# Substitutions in a minibinder against a PhnB-like protein

The binder covered a surface of mixed character on its target, a PhnB-like domain-containing protein from Gammaproteobacteria. Strands supplied phenylalanine, methionine and histidine side chains, while neighbouring helical turns and loops added glutamates, prolines and glycines. All structures and binding effects described here were predicted, and none was measured.

Target sequence: MRIIPYLTFNGNCKQAFALYKEVLGGDLFSMSFAEAPEETGMPKDPNLIMHTCLTVGAFSLMASDCPPGQPFRKPQGVSVSLNVDSVEEAERLFNGLSAGGSVYMPLEKTFWAERFAMFEDRFGIAWMVNCEGEK

Starting binder, 67 residues: GIIYLDVKAKKIPGSKVRILLIKIDEDGNEVKRIEKAIGPEGLESDDDAEAIAAIYRNYMLRRLRNQ

The predicted pose of the binder on its target:
Amino acid sequence: MRIIPYLTFNGNCKQAFALYKEVLGGDLFSMSFAEAPEETGMPKDPNLIMHTCLTVGAFSLMASDCPPGQPFRKPQGVSVSLNVDSVEEAERLFNGLSAGGSVYMPLEKTFWAERFAMFEDRFGIAWMVNCEGEK
Amino acid sequence: GIIYLDVKAKKIPGSKVRILLIKIDEDGNEVKRIEKAIGPEGLESDDDAEAIAAIYRNYMLRRLRNQ
Repeated sequence: MRIIPYLTFNGNCKQAFALYKEVLGGDLFSMSFAEAPEETGMPKDPNLIMHTCLTVGAFSLMASDCPPGQPFRKPQGVSVSLNVDSVEEAERLFNGLSAGGSVYMPLEKTFWAERFAMFEDRFGIAWMVNCEGEK
Repeated sequence: GIIYLDVKAKKIPGSKVRILLIKIDEDGNEVKRIEKAIGPEGLESDDDAEAIAAIYRNYMLRRLRNQ
């Protein structure tokens, strides 16, 4: 059994996962709706992602764009947590992902962590960055 | 009668996805089969193949309900 977060976007999945690969690294796999068989009647749009997966080490994030004509609901009550060992890495992740988004808790020291942030990126995905400290 | 689509995706040589669509009637009999090799290249994961199959299945079911 594997637990893999599956995210949904409203037409900007391609741009979101390009950012996530730039900031998180790893290996990106993507398949657009342009490759769907004609029998399915799916739109032939290379800019709409039917399925994508970013794999970083042993962990993966998966996503797709909501098909045209289907209702889209922005995800709520869920965050992706990034736990890191160094302040430099925490700063890099926070700065890379939070740009253009909404910061709920800025990246600062707390009573439980050397650095902690909560924010929503410009694509509507909620994140936490947590650095418990050196060593 | 009710129409069920069984959708399977598997990695094949050349890094393509083979999509198998099987139409099954209410009694469980296969009535139609469609096999296609589609892109993109670089499919390495069975988890990705299963996700792709689930997306196709859900899209086809929605179309049938909206007819």

Each mutant was made from the best design so far and compared with it. Substitutions always refer to the binder.

## P40S+L43D

With P40S+L43D, computed binding went down. These loop substitutions exchanged a rigid proline and a nonpolar leucine for polar residues. Neither the starting design nor the mutant could be placed reliably on the target, so no contact explained the decline.

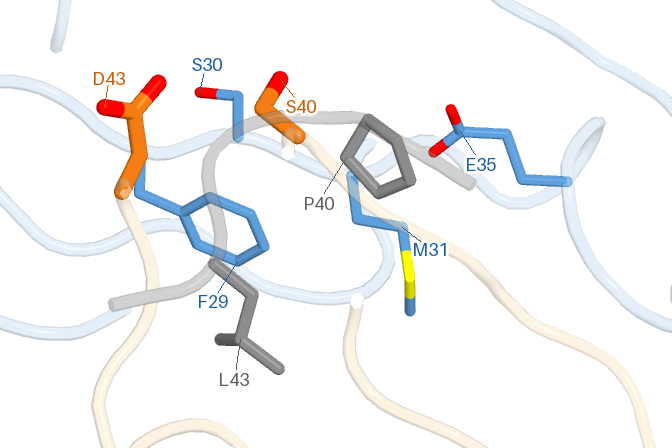
P40S+L43D near target Phe29, Ser30, Met31 and Glu35, with old side chains in gray, new ones in orange and target residues in blue. Here and below, any dashes link polar atoms that lie close in one sampled model; the description keeps to bonds found in a majority of the models.

## E41F+R63K

The E41F+R63K mutant was less likely to bind, by the model. An acidic loop residue became aromatic, and a helix position kept its positive charge on a different side chain. The binder's placement remained uncertain, and the two effects could not be separated.

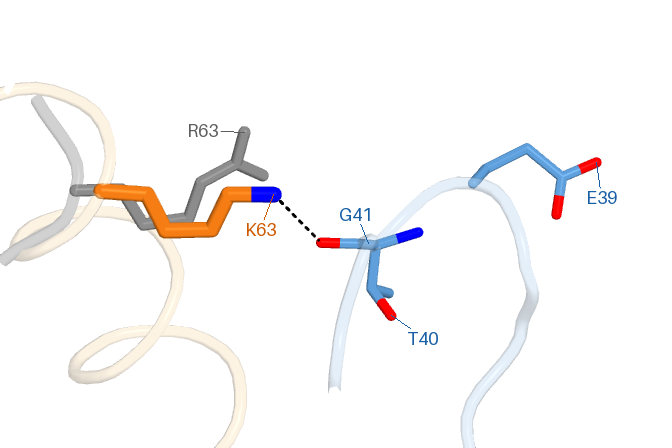
R63K with target Glu39, Thr40 and Gly41.

## I52V+Y56E

Predicted affinity decreased with I52V+Y56E. Both substitutions took nonpolar surface from the binder's helix, and one added a negative charge. That may have left less to bury against the target, although there was no dependable complex in which to check.

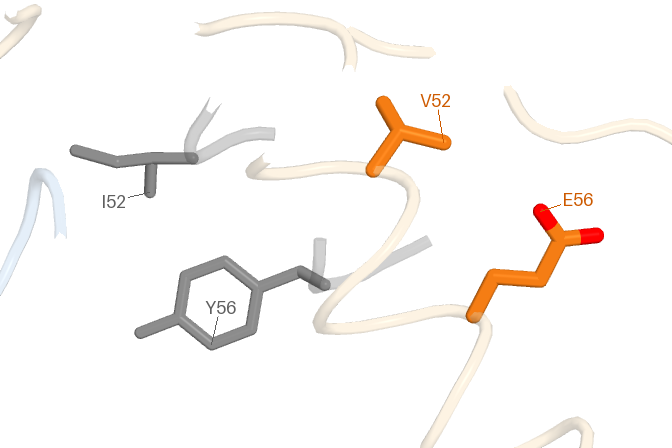
I52V+Y56E, with the old binder laid onto the new pose and no target residue close enough to draw.

## R62W

R62W left computed binding about the same. Replacing a charged helix residue with a large aromatic one did not settle the binder into a defined position, and the starting design was kept.

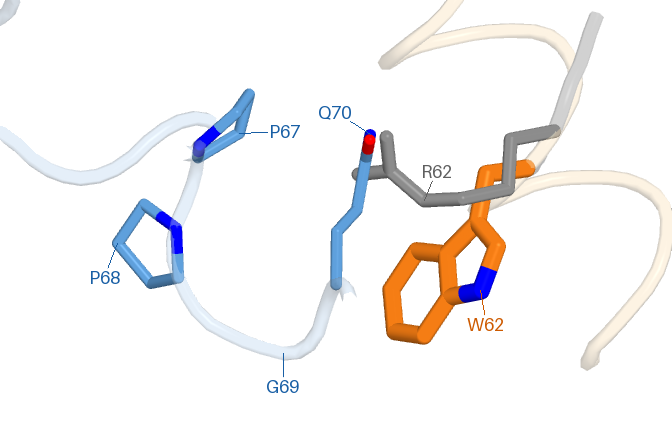
R62W beside target Pro67, Pro68, Gly69 and Gln70.

## D48H+R63K

D48H+R63K made the binder less likely to bind, by the model. The helix lost an acidic side chain and again traded arginine for lysine. With the complex still unresolved, neither substitution could be singled out.

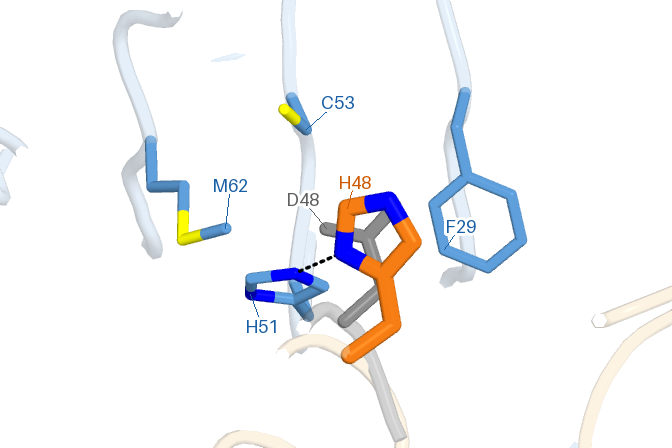
D48H among target Phe29, His51, Cys53 and Met62.

## P40S+I55R

Predicted affinity was essentially unchanged by P40S+I55R. A loop proline gave way to serine, and a nonpolar helix residue became long and charged. No trustworthy binding mode emerged, and the starting design remained the best so far.

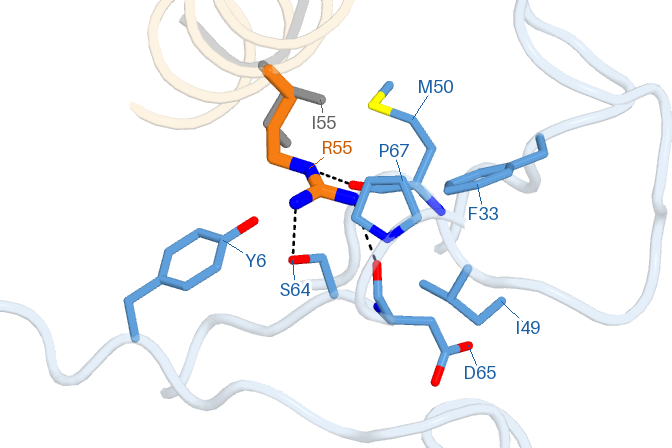
I55R with target residues including Tyr6, Phe33, Met50 and Pro67.

## K36E+Y56I

With K36E+Y56I, computed binding went up sharply. The binder now adopted a well-defined position. Its Ile56, on the helix, nestled against target Thr40, Met42 and Met50, while its Glu36, on the third strand, rested on target Pro37.

A compact hydrophobic residue plausibly suited those methionines better than bulky tyrosine or the glutamate tried earlier. The charge reversal at binder position 36 came at the same time, however, so the credit belonged to the pair. Both were carried forward.

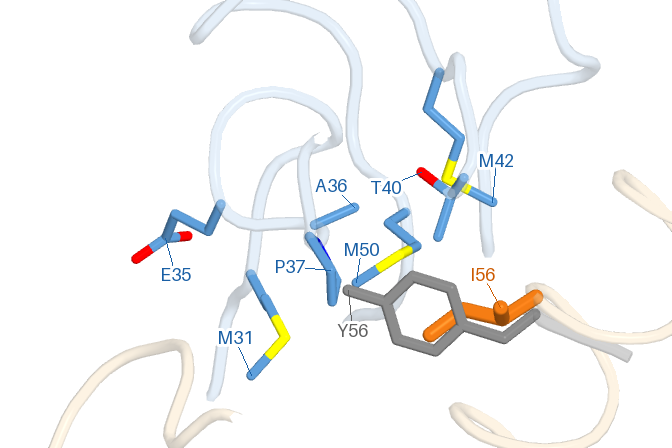
Y56I with target residues including Thr40, Met42 and Met50.

## I38L+R63D

Predicted affinity decreased for I38L+R63D. Leucine at binder position 38, on the third strand, met target Met31 and Pro37 as isoleucine had. Binder Arg63 had hydrogen-bonded to the backbone of target Thr40 and lain against Gly41, whereas aspartate made no lasting contact.

Binder Val17 also lost target Met31, and binder Ile56 lost target Met50. A short acid may have been a poor partner for that stretch of backbone, though leucine's different branching could also have disturbed the fit.

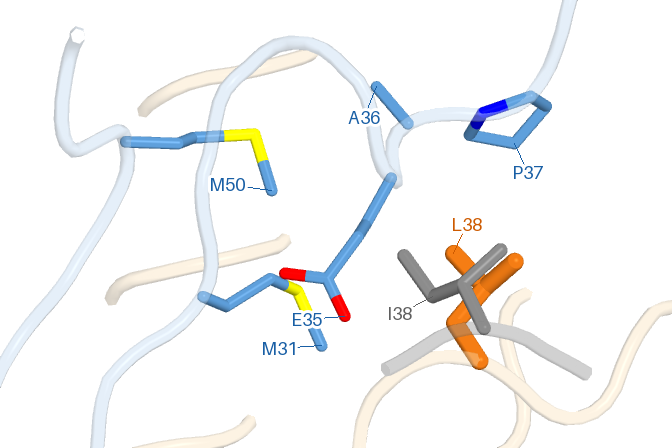
I38L with target Met31, Glu35, Ala36, Pro37 and Met50.

## I19V+R63K

The I19V+R63K mutant was about as likely to bind, by the model, and was not kept. Valine on the binder's second strand preserved isoleucine's contact with target Pro37. Binder Lys63 only grazed target Thr40 and Gly41, without arginine's hydrogen bond, which suggested that this bond was not essential.

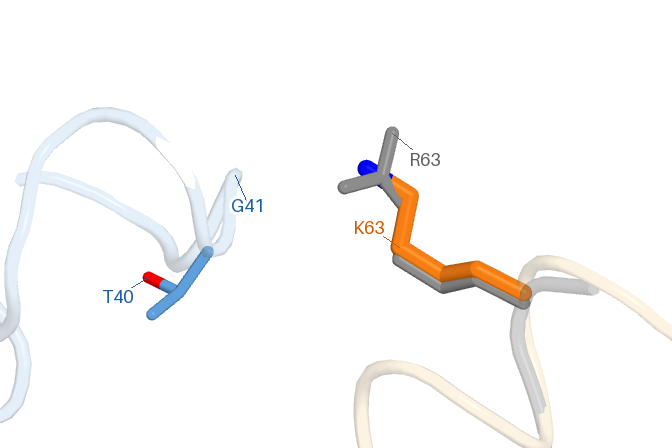
R63K next to target Thr40 and Gly41.

## I38R

Computed binding went down with I38R. Isoleucine had sat against target Met31 and Pro37, but arginine merely brushed these and the nearby Glu35 and Ala36. Elsewhere, the binder's helix gained contacts with target Phe29 and Gln70, while binder Val17 and Lys32 lost target Met31 and Glu39, respectively. This lone substitution suggested that close nonpolar packing mattered more here than a positive charge near target Glu35.

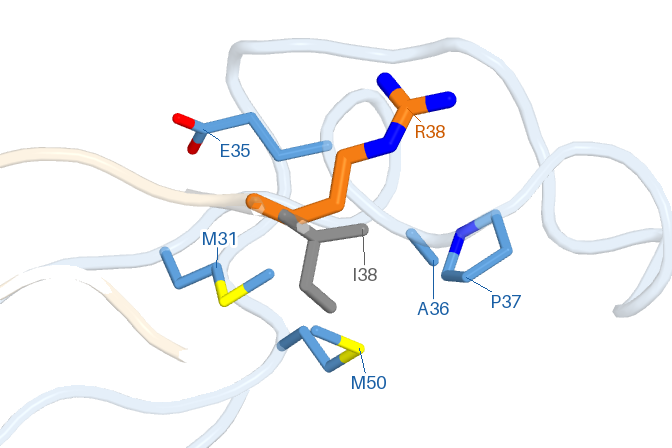
I38R with target Met31, Glu35, Ala36, Pro37 and Met50.

## G39H

G39H decreased predicted affinity. Binder Gly39, on the third strand, had been in light contact with target Met31 and Glu35, and histidine found no stable partner. The binder's helix picked up target Phe29 and His51, but binder Val17, Lys32 and Ile38 lost target Met31, Glu39 and Pro37, respectively. Adding a side chain may have displaced the strand.

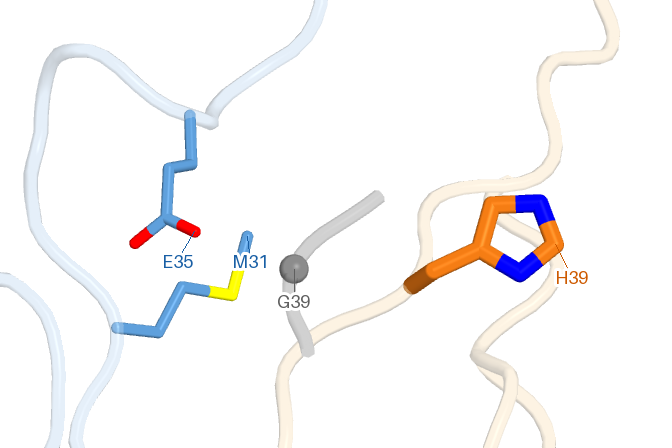
G39H near target Met31 and Glu35.

## P40V+R62W

The P40V+R62W mutant was more likely to bind, by the model. In the binder's loop, Val40 covered target Phe29 and Met31 as proline had. On its helix, Trp62 lay against target Gly69 as well as Gln70, which arginine had already reached. Binder Asp48 and Ile52 gained target Phe29, and binder Ala51 gained target His51, while binder Val17 lost target Met31.

The broad tryptophan ring may have fitted the target loop, or valine may have let the binder settle differently. R62W alone had been neutral, but in a design with no defined placement, so the contributions stayed unresolved. Both substitutions were retained.

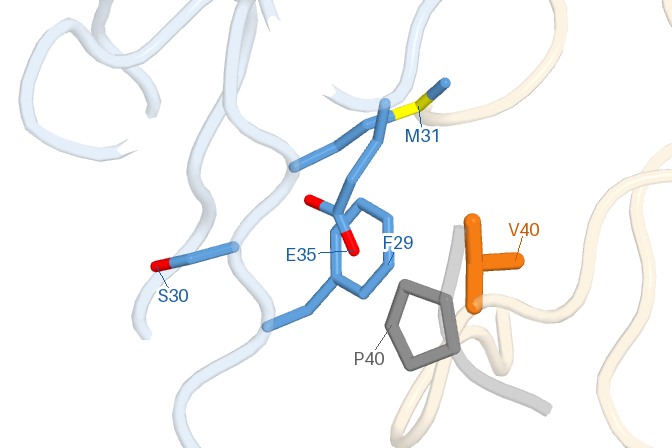
P40V with target Phe29, Ser30, Met31 and Glu35.

## I34N+E36L

For I34N+E36L, computed binding went down. On the third strand, binder Leu36 contacted target Pro37 and Glu39 and removed the like-charge pairing between binder Glu36 and target Glu39. Binder Asn34, however, hardly reached that glutamate, against which isoleucine had packed, and binder Ile38 lost target Met31. The lost packing may have outweighed any electrostatic relief.

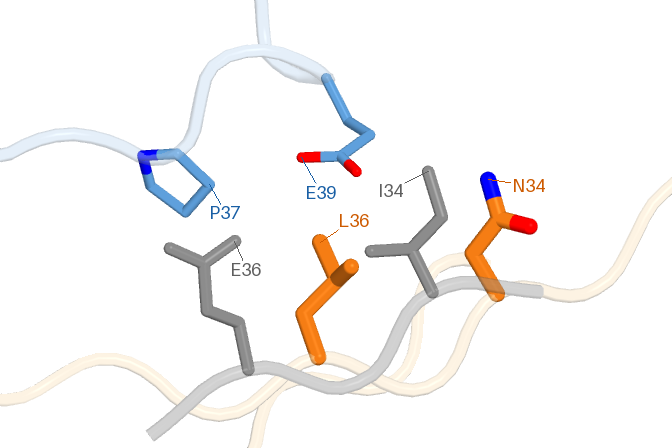
I34N+E36L beside target Pro37 and Glu39.

## E44P

Predicted affinity increased greatly with E44P. The loop glutamate had made no consistent contact, whereas proline lay against target Phe29. Binder Glu41 also formed a backbone-to-backbone hydrogen bond with target Ser30, although binder Leu43 lost target Phe29 and binder Asp48 lost target Cys53.

Proline packs well on aromatic rings and restricts its own backbone, so it probably both supplied a contact and shaped the loop to meet the target strand. This mutant became the best design so far.

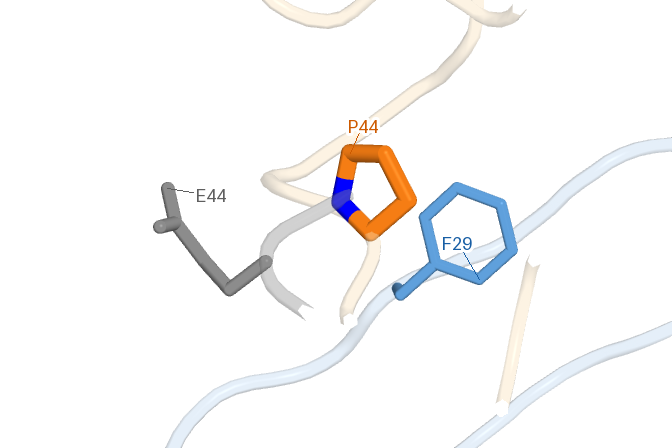
E44P with target Phe29.

## L21I+V40S

Computed binding held roughly steady with L21I+V40S, and the pair was not adopted. On the second strand, binder Leu21 had leaned on target Glu39, while isoleucine only skimmed target Thr40. Binder Ser40 kept valine's contacts with target Phe29 and Met31, hinting that this position tolerated a small polar residue. Binder Val17 regained target Met31, perhaps offsetting helix contacts lost at target Ile4, Thr40 and Met50.

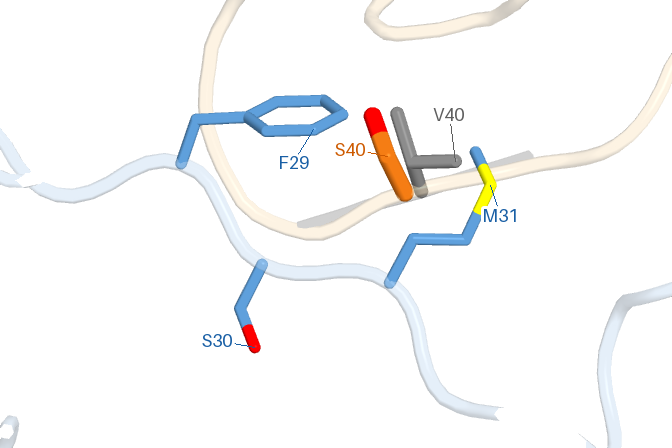
V40S near target Phe29, Ser30 and Met31.

## I38K+P44V

I38K+P44V left the binder less likely to bind, by the model. Binder Ile38 had spanned target Met31, Glu35, Ala36 and Pro37, of which lysine kept only Met31. Binder Val44 still contacted target Phe29 but lacked proline's backbone constraint. Poorer packing, as with I38R, or a looser loop could have accounted for the decline.

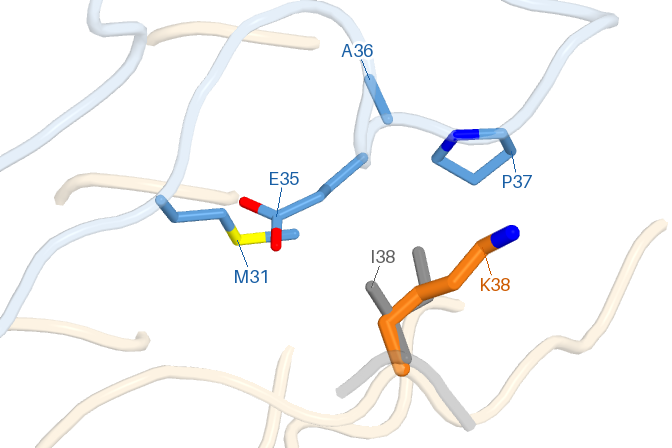
I38K with target Met31, Glu35, Ala36 and Pro37.

## K36E+P40V+E44P+Y56I+R62W

The best design overall carried K36E+P40V+E44P+Y56I+R62W. Its predicted affinity was far above that of the start, and its interface was modelled with confidence.

Final binder sequence: GIIYLDVKAKKIPGSKVRILLIKIDEDGNEVKRIEEAIGVEGLPSDDDAEAIAAIIRNYMLWRLRNQ

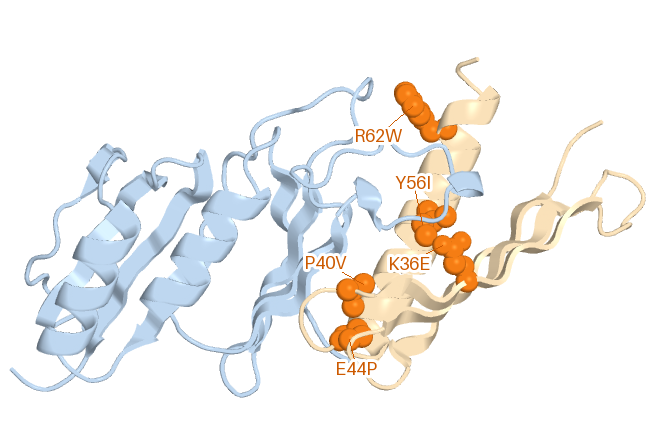
The whole final complex, with the target in pale blue, the binder in pale orange and side chains that differ from the start as orange spheres.

## What this target wants from a binder

The predictions favored compact nonpolar side chains over the target's hydrophobic patch. Binder Ile38 covered target Met31 and Pro37, while binder Ile52, Ile55 and Ile56 gathered around target Met50. In the loop, they favored proline at binder position 44, against target Phe29, accompanied by a backbone hydrogen bond from binder Glu41 to target Ser30. Binder position 40 accepted valine or serine.

Polar and aromatic residues completed the modelled interface, though most were never tested individually. Binder Lys23 and Lys32 formed salt bridges with target Glu39, binder Asp47 paired with target Arg2, and binder Asp48 hydrogen-bonded to target His51. Further along the helix, binder Tyr59 lay on target Gly41, Met42 and Pro67, and binder Trp62 on target Gly69 and Gln70. Binder Arg63 reached the backbone of target Thr40 and Gly41, although lysine appeared tolerable there.

The clearest things to avoid were arginine at binder position 38 and histidine in place of binder Gly39. Paired substitutions argued more tentatively against acids at binder positions 56 and 63, asparagine at 34, lysine at 38 and the loss of proline at 44.